Researcher: The target is the N-acetyltransferase ESCO acetyl-transferase domain-containing protein from Ogataea.

Target sequence: MSYMQHMKSDRQLHDKYHRRAIEGIELGPTNPLLWNLIEQHQLKSGVDGKIVEVNSESPKEISVAKEFLDIVNNILSAPQDNRDWSSDPNRGKVFMFVIRNKAVGICSTERISEGKWMVYDTGELVPKQKIPLAIGISRIYVSHKYRRMGIGLRLLFAVQQHSIYGLTLTKYQIGWSQPSEFGGKLALSFNGVKHKSGKMLIPIYEER

Starting minibinder: MSEKFEQIAELIEQLPPADRRKAQRALQQRLDNYYQQKFVNGGDGSYEAVLQSAIDEAKSTLERLRQ

Modelled complex:
Amino acid sequence: MSYMQHMKSDRQLHDKYHRRAIEGIELGPTNPLLWNLIEQHQLKSGVDGKIVEVNSESPKEISVAKEFLDIVNNILSAPQDNRDWSSDPNRGKVFMFVIRNKAVGICSTERISEGKWMVYDTGELVPKQKIPLAIGISRIYVSHKYRRMGIGLRLLFAVQQHSIYGLTLTKYQIGWSQPSEFGGKLALSFNGVKHKSGKMLIPIYEER
Amino acid sequence: MSEKFEQIAELIEQLPPADRRKAQRALQQRLDNYYQQKFVNGGDGSYEAVLQSAIDEAKSTLERLRQ
Repeated sequence: MSYMQHMKSDRQLHDKYHRRAIEGIELGPTNPLLWNLIEQHQLKSGVDGKIVEVNSESPKEISVAKEFLDIVNNILSAPQDNRDWSSDPNRGKVFMFVIRNKAVGICSTERISEGKWMVYDTGELVPKQKIPLAIGISRIYVSHKYRRMGIGLRLLFAVQQHSIYGLTLTKYQIGWSQPSEFGGKLALSFNGVKHKSGKMLIPIYEER
Repeated sequence: MSEKFEQIAELIEQLPPADRRKAQRALQQRLDNYYQQKFVNGGDGSYEAVLQSAIDEAKSTLERLRQ
């Protein structure tokens, strides 16, 4: 492989991820009737959106979710995420925000039992205290074109209402695996807690 | 720990719709209060005790409604 061919291949892959990071992922012709619609929303801009839950019994839906998560991991320079949601909805779920047959937001979750407080500004873990948690946010991402429209918060509300059948979670039962800059600001806004020292804390959990 | 939370979900699902919504809101508020007292205000509290109390209340409600 020549140096110029290698550079072209790297640029083409980067351009694919960059375009999908900005615009979202086209769901294809099998999408609209097979997706489990859980919520409908009209965004502030007047754009209609939907939240869907990925069906762990649908290989096509799983494949789309894995593709989106691979793009997210590449953008965030994150390691491979836990994908137990793809085989067992009691171990985790994936929610996607869809606009005009294009997935523009994703939130993957896993069932957890506990976590720790982390100081937002420093990343330091608060020793000794464990937090009982129910659901961990493994990855959350919104395509750049659709940011500042409340999509991330809508995905988190869906996690609260749809992660465990028959229950609505309190926001304090939800922890964060390793928040990126986008995910960290969202975590602070969603369930950050102000300590009497003045420091802001967010609940995190360790991936296994 | 998540076993008690799943047990509460199963019990609440058995309630009539109005009672179910009331129980869901009550559980959510009890848990919010637990987290606020335990982790923000420095108070005492037991997560398992809150869950067990909610389980006991749901069972009591179901028993009354079935009579």

All structures and binding outcomes here are predicted, and none is measured.

What does Q24N do in the binder's second helix?

Modeller: It outperforms the starting design in silico and becomes the template. Gln24 hydrogen-bonds to the backbone of target Gly166. Asn24 keeps that bond, adds one to the target's Thr168 backbone and packs against Leu167 and Thr168. The shorter amide seems to fit this loop more closely.

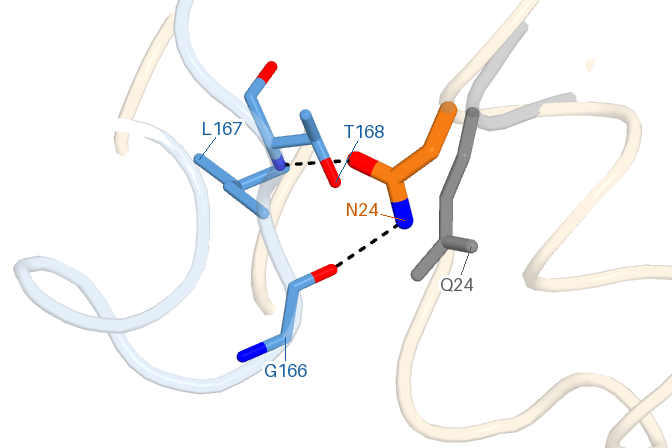
Q24N beside target Gly166, Leu167 and Thr168, with the old side chain gray, the new one orange and target residues blue. Dashes in these pictures mark polar contacts in a single prediction; a bond that most other predictions lack is treated as absent in the text.

Researcher: How about F5I/L27H/Q28A/V40T, across the first two helices?

Modeller: The set is predicted to be neutral, so the template stays. Ile5 only grazes the hydrophobic patch around target Ile164 and Leu167 where Phe5 packs. His27, like Leu27, hardly reaches the target. Ala28 gives up a backbone hydrogen bond to target Leu169, and Thr40 loses target Val193. Binder Asn24 is unchanged and Glu13 gains a hydrogen bond to target Tyr165, but the contacts don't fully explain the tolerance.

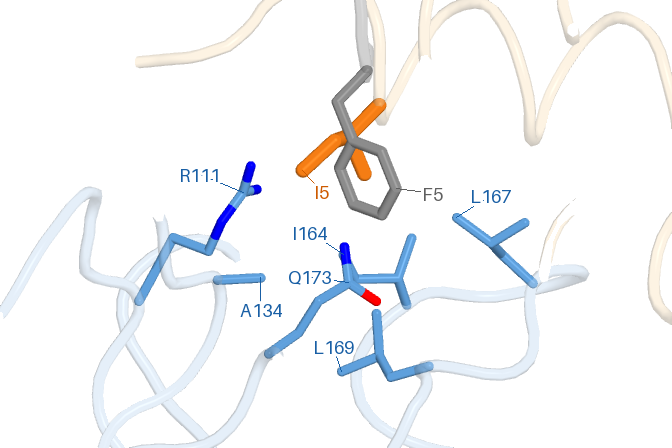
F5I with target Arg111, Ala134, Ile164, Leu167, Leu169 and Gln173.

Researcher: And L27K/Y47R?

Modeller: It underperforms severely in silico, with no reliable binding mode. In the template, Leu27 just brushes target Leu167, while Tyr47, in the third helix, rests on target Pro132 and hydrogen-bonds to Gln173. Trading that ring for a flexible, charged chain may be the cost, though Lys27 could contribute.

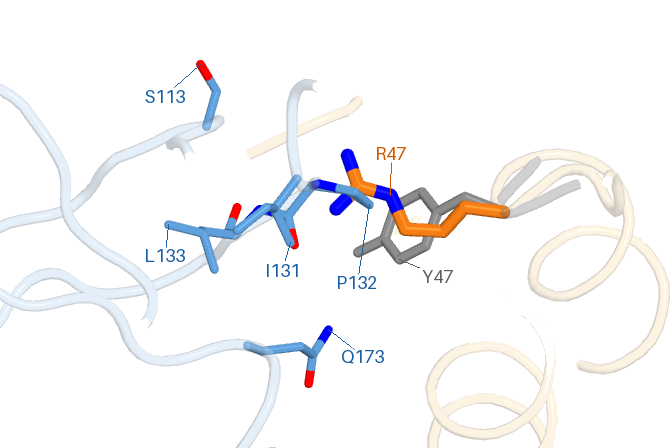
Y47R laid onto the template's pose, near target Ile131, Pro132, Leu133 and Gln173.

Researcher: What happens with Q28S/D32E/Y35L/Q36N, all along the second helix?

Modeller: These are predicted to be strongly deleterious, leaving the binder's placement uncertain. The original residues all form hydrogen bonds: Gln28 to target Leu169, Asp32 to Thr170, Tyr35 to Pro132 and Gln36 to Tyr172. Tyr35 also packs broadly between target Ile131 and Gln173. Leucine lacks its ring and hydroxyl, making that edit a suspect, but it isn't isolated.

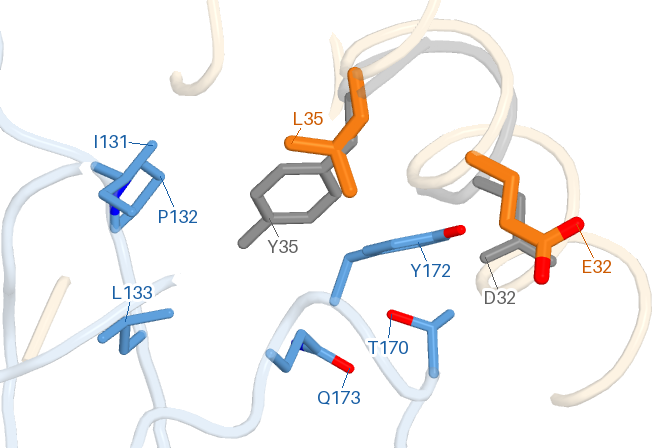
Y35L and D32E with target Ile131, Pro132, Thr170, Tyr172 and Gln173.

Researcher: What about A9I/E13N in the first helix?

Modeller: The pair is predicted to be beneficial and is carried forward. Ala9 touches target Leu167, and the larger Ile9 reaches Ile164 too. Asn13 retains Glu13's packing on target Tyr165 and adds a hydrogen bond to its backbone. Fuller hydrophobic packing, the new bond or both could account for the gain.

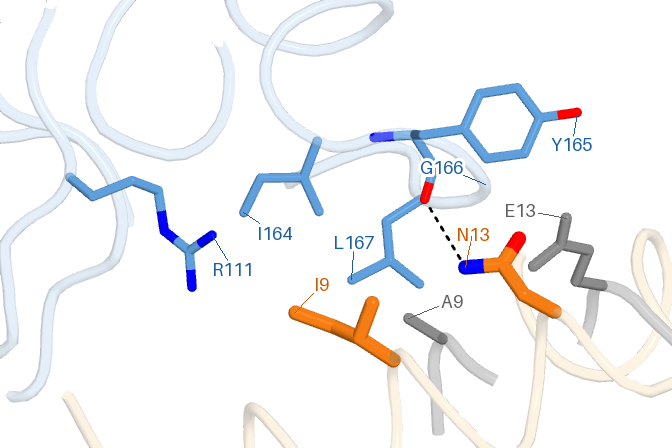
A9I and E13N beside target Ile164, Tyr165, Gly166 and Leu167.

Researcher: How does I12V/Q28E/L31I/F39Y fare?

Modeller: In silico, it underperforms by a wide margin. Glu28 loses Gln28's bond to the target's Leu169 backbone, and a carboxylate cannot donate hydrogen bonds as an amide does. Tyr39 keeps target Trp117 and Ile131 but loses Gln129 and Pro132. Val12 remains marginal, while Ile31 packs more firmly on target Thr170 and Gln173. No single edit can be blamed.

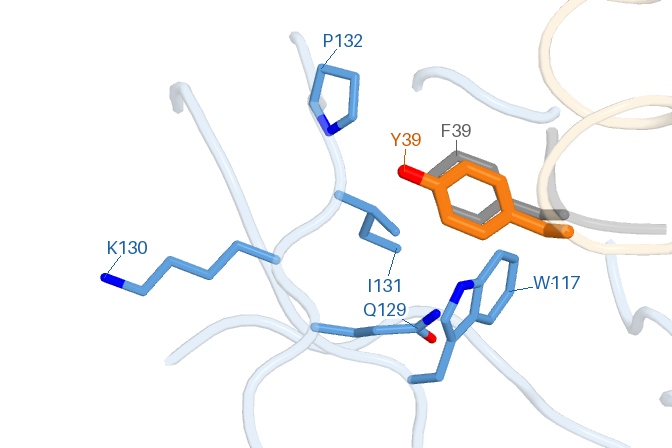
F39Y with target Trp117, Gln129, Ile131 and Pro132.

Researcher: And D19E, in the second helix?

Modeller: The predicted effect is neutral, and Asp19 stays. Neither residue makes lasting contact with the target, and the charge is the same.

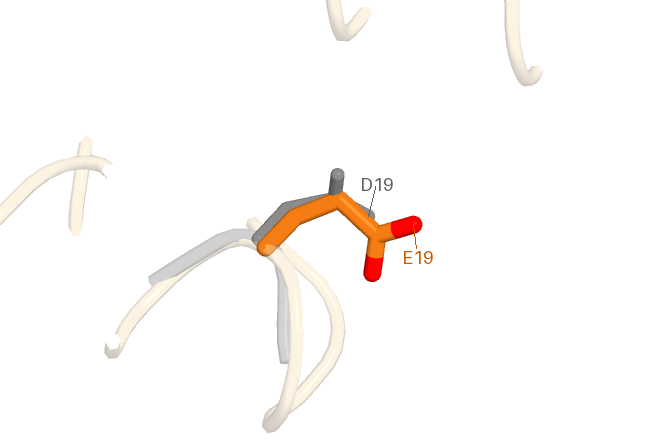
D19E, with no target residue close enough to be drawn.

Researcher: What comes of F5L/I12L/L27E/Y35N?

Modeller: This variant is strongly deleterious in the prediction, which cannot place it with confidence. Ile12 and Leu27 are peripheral in the template, but Phe5 packs against target Ala134, Ile164 and Leu167, and Tyr35 is extensively engaged. A small asparagine is unlikely to fill the tyrosine's space. Both variants replacing Tyr35 fare badly, though each carries other edits.

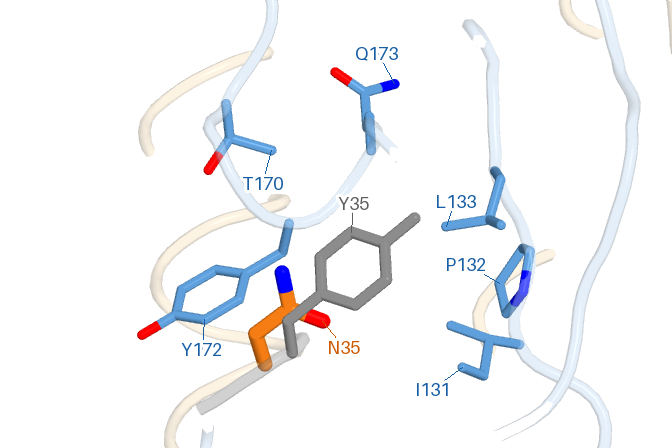
Y35N laid onto the template's pose, near target Ile131, Pro132, Thr170, Tyr172 and Gln173.

Researcher: What about D32Q alone?

Modeller: It performs on a par with the template in silico and isn't kept. Gln32 still packs on target Tyr172 but loses Asp32's hydrogen bond to Thr170, which therefore looks dispensable.

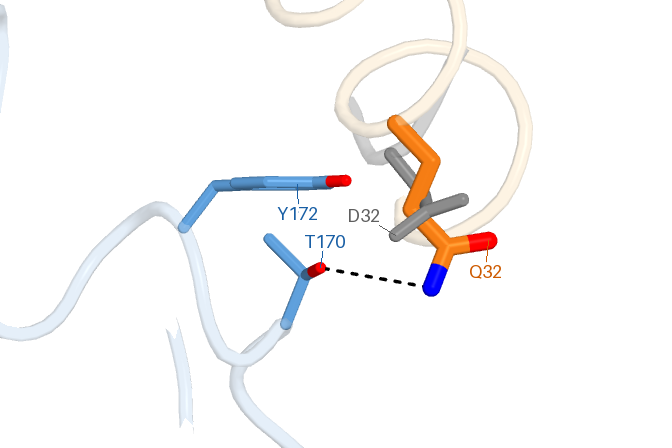
D32Q beside target Thr170 and Tyr172.

Researcher: And Y47V alone?

Modeller: It is predicted to be highly deleterious, and no dependable pose emerges. Tyr47 packs on target Pro132, which valine is probably too short to reach. Aromatic rings pair well with proline, and this one may also brace the binder's own helices. Losing it could explain the L27K/Y47R result too.

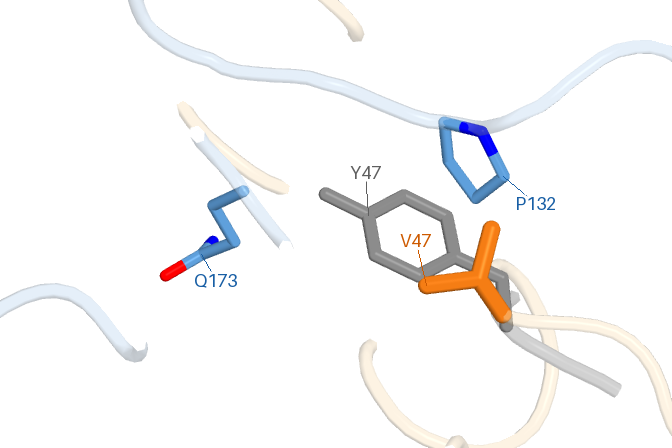
Y47V laid onto the template's pose, near target Pro132 and Gln173.

Researcher: How does R20I/F39L compare?

Modeller: It underperforms the template in silico. Arg20 skims target Tyr165 and Ile20 skims Gly166, so little changes there. Phe39 spans target Trp117, Gln129, Ile131 and Pro132, whereas Leu39 keeps only Trp117. The lost ring is a plausible cause, although F5I/L27H/Q28A/V40T sheds those same Phe39 contacts without a penalty.

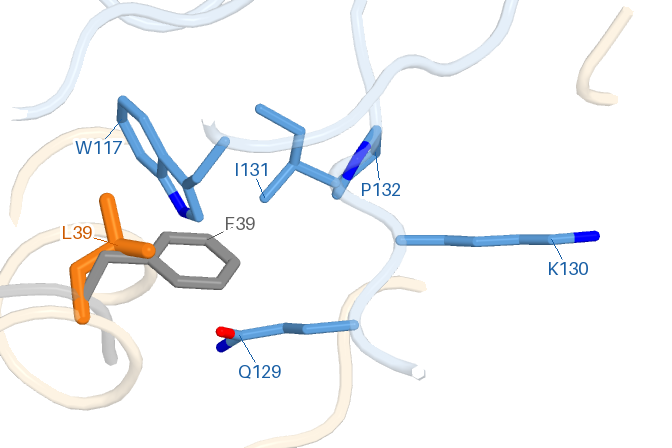
F39L with target Trp117, Gln129, Ile131 and Pro132.

Researcher: What of M1L/E10A, near the binder's N-terminus?

Modeller: Together they are predicted to be neutral, so the template stands. Met1 touches target Arg111, and Leu1 extends to Ile112 and Ser113. Position 10 stays off the target either way. Extra packing from a probably mobile terminus seems to count for little.

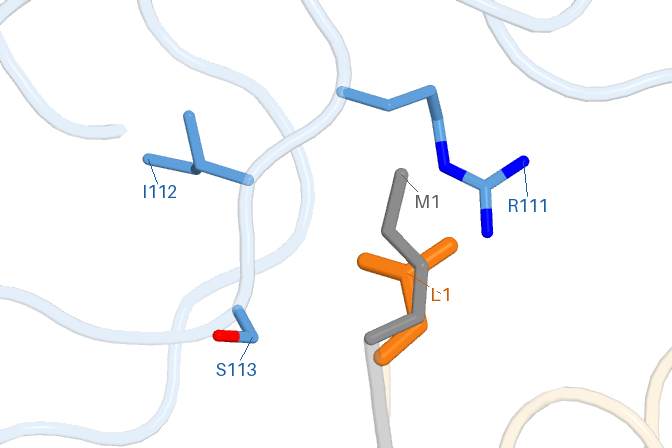
M1L beside target Arg111, Ile112 and Ser113.

Researcher: And M1L/A23Q/Q28N/Q36E?

Modeller: This combination outperforms in silico and becomes the template. Asn28 hydrogen-bonds to the backbone of target Thr168, replacing Gln28's bond to Leu169, and still packs on Thr170. Glu36 preserves Gln36's bond and packing with target Tyr172. Leu1 adds target Ile112, and position 23 remains out of contact. Another short amide may suit this loop, but the credit can't be divided.

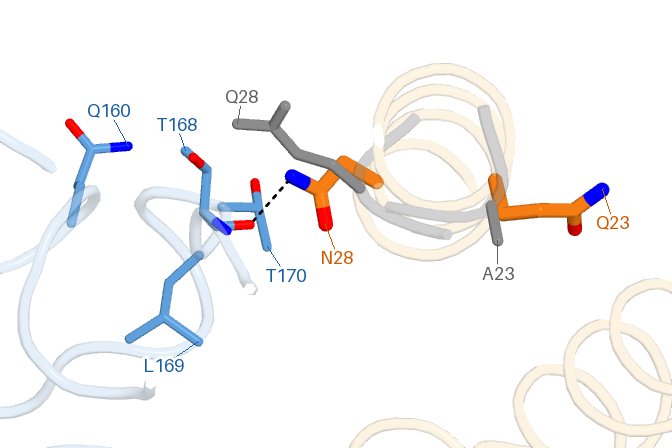
Q28N and A23Q with target Gln160, Thr168, Leu169 and Thr170.

Researcher: What does E6Q/V40W do?

Modeller: The prediction is deleterious, so both edits are dropped. Uncharged Gln6 cannot keep Glu6's salt bridge to target Arg111. Trp40 leaves target Val193, where Val40 packs, and only brushes Lys196. The lost charge pair, the extra bulk or both may be responsible.

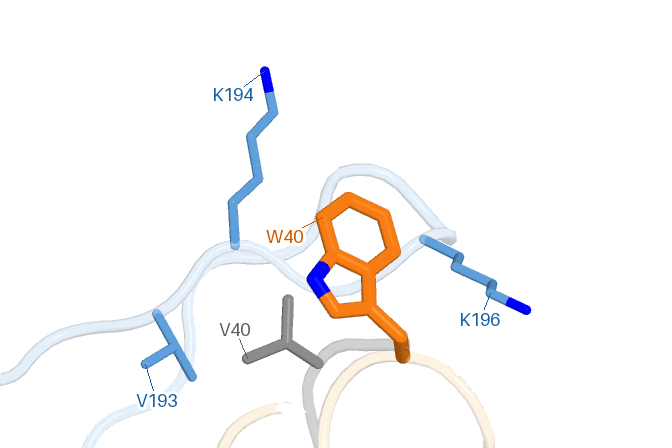
V40W near target Val193, Lys194 and Lys196.

Researcher: And Y34I, in the second helix?

Modeller: It is neutral in silico, and Tyr34 stays. Ile34 loses the tyrosine's packing on target Pro132, while binder Phe39 gains backbone hydrogen bonds to target Trp117 and Gln129. Tyr34 appears more replaceable than Tyr47, though both touch the same proline.

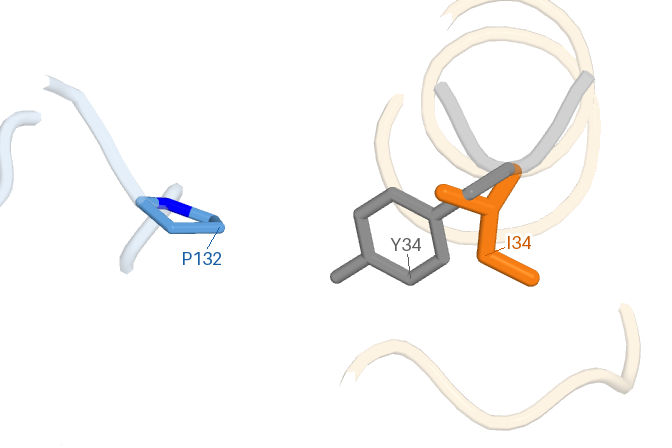
Y34I beside target Pro132.

Researcher: Which design comes out best overall?

Modeller: The one carrying M1L/A9I/E13N/A23Q/Q24N/Q28N/Q36E, which far outperforms the start in silico and has a confidently predicted interface.

Final sequence: LSEKFEQIIELINQLPPADRRKQNRALNQRLDNYYEQKFVNGGDGSYEAVLQSAIDEAKSTLERLRQ

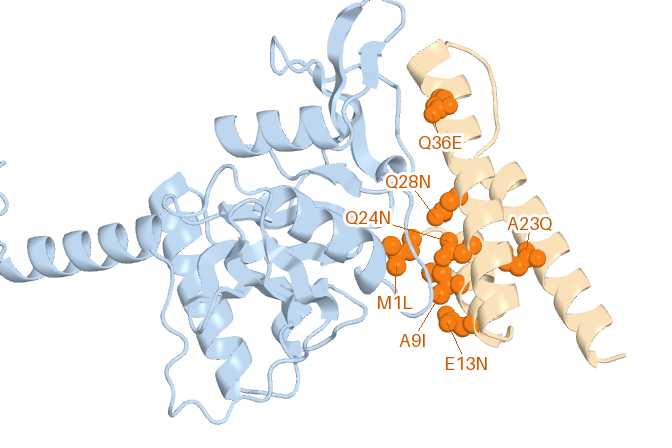
The final complex, with the target pale blue, the binder pale orange and side chains that differ from the start as orange spheres.

Researcher: What does this target want from a binder?

Modeller: The predictions favor short amides along the target's loop from Tyr165 to Thr170, where they can bond to backbone. Binder Asn24 has direct support, while Asn13 and Asn28 come from combined edits, as does hydrophobic Ile9, which joins Phe5 against target Ile164.

They also favor aromatic rings around target Pro132: most clearly binder Tyr47, and probably Tyr35 and Phe39. At the edges, the favored design keeps acidic Glu6 opposite target Arg111, compact Val40 against Val193 and a hydrogen-bonding residue at 36 for Tyr172.

Binder positions 1, 10, 19, 32 and 34 tolerate the changes tried. The predictions argue against replacing Tyr47 with a small side chain and, less certainly, against removing the rings at 35 and 39, neutralizing Glu6 or adding bulk at 40.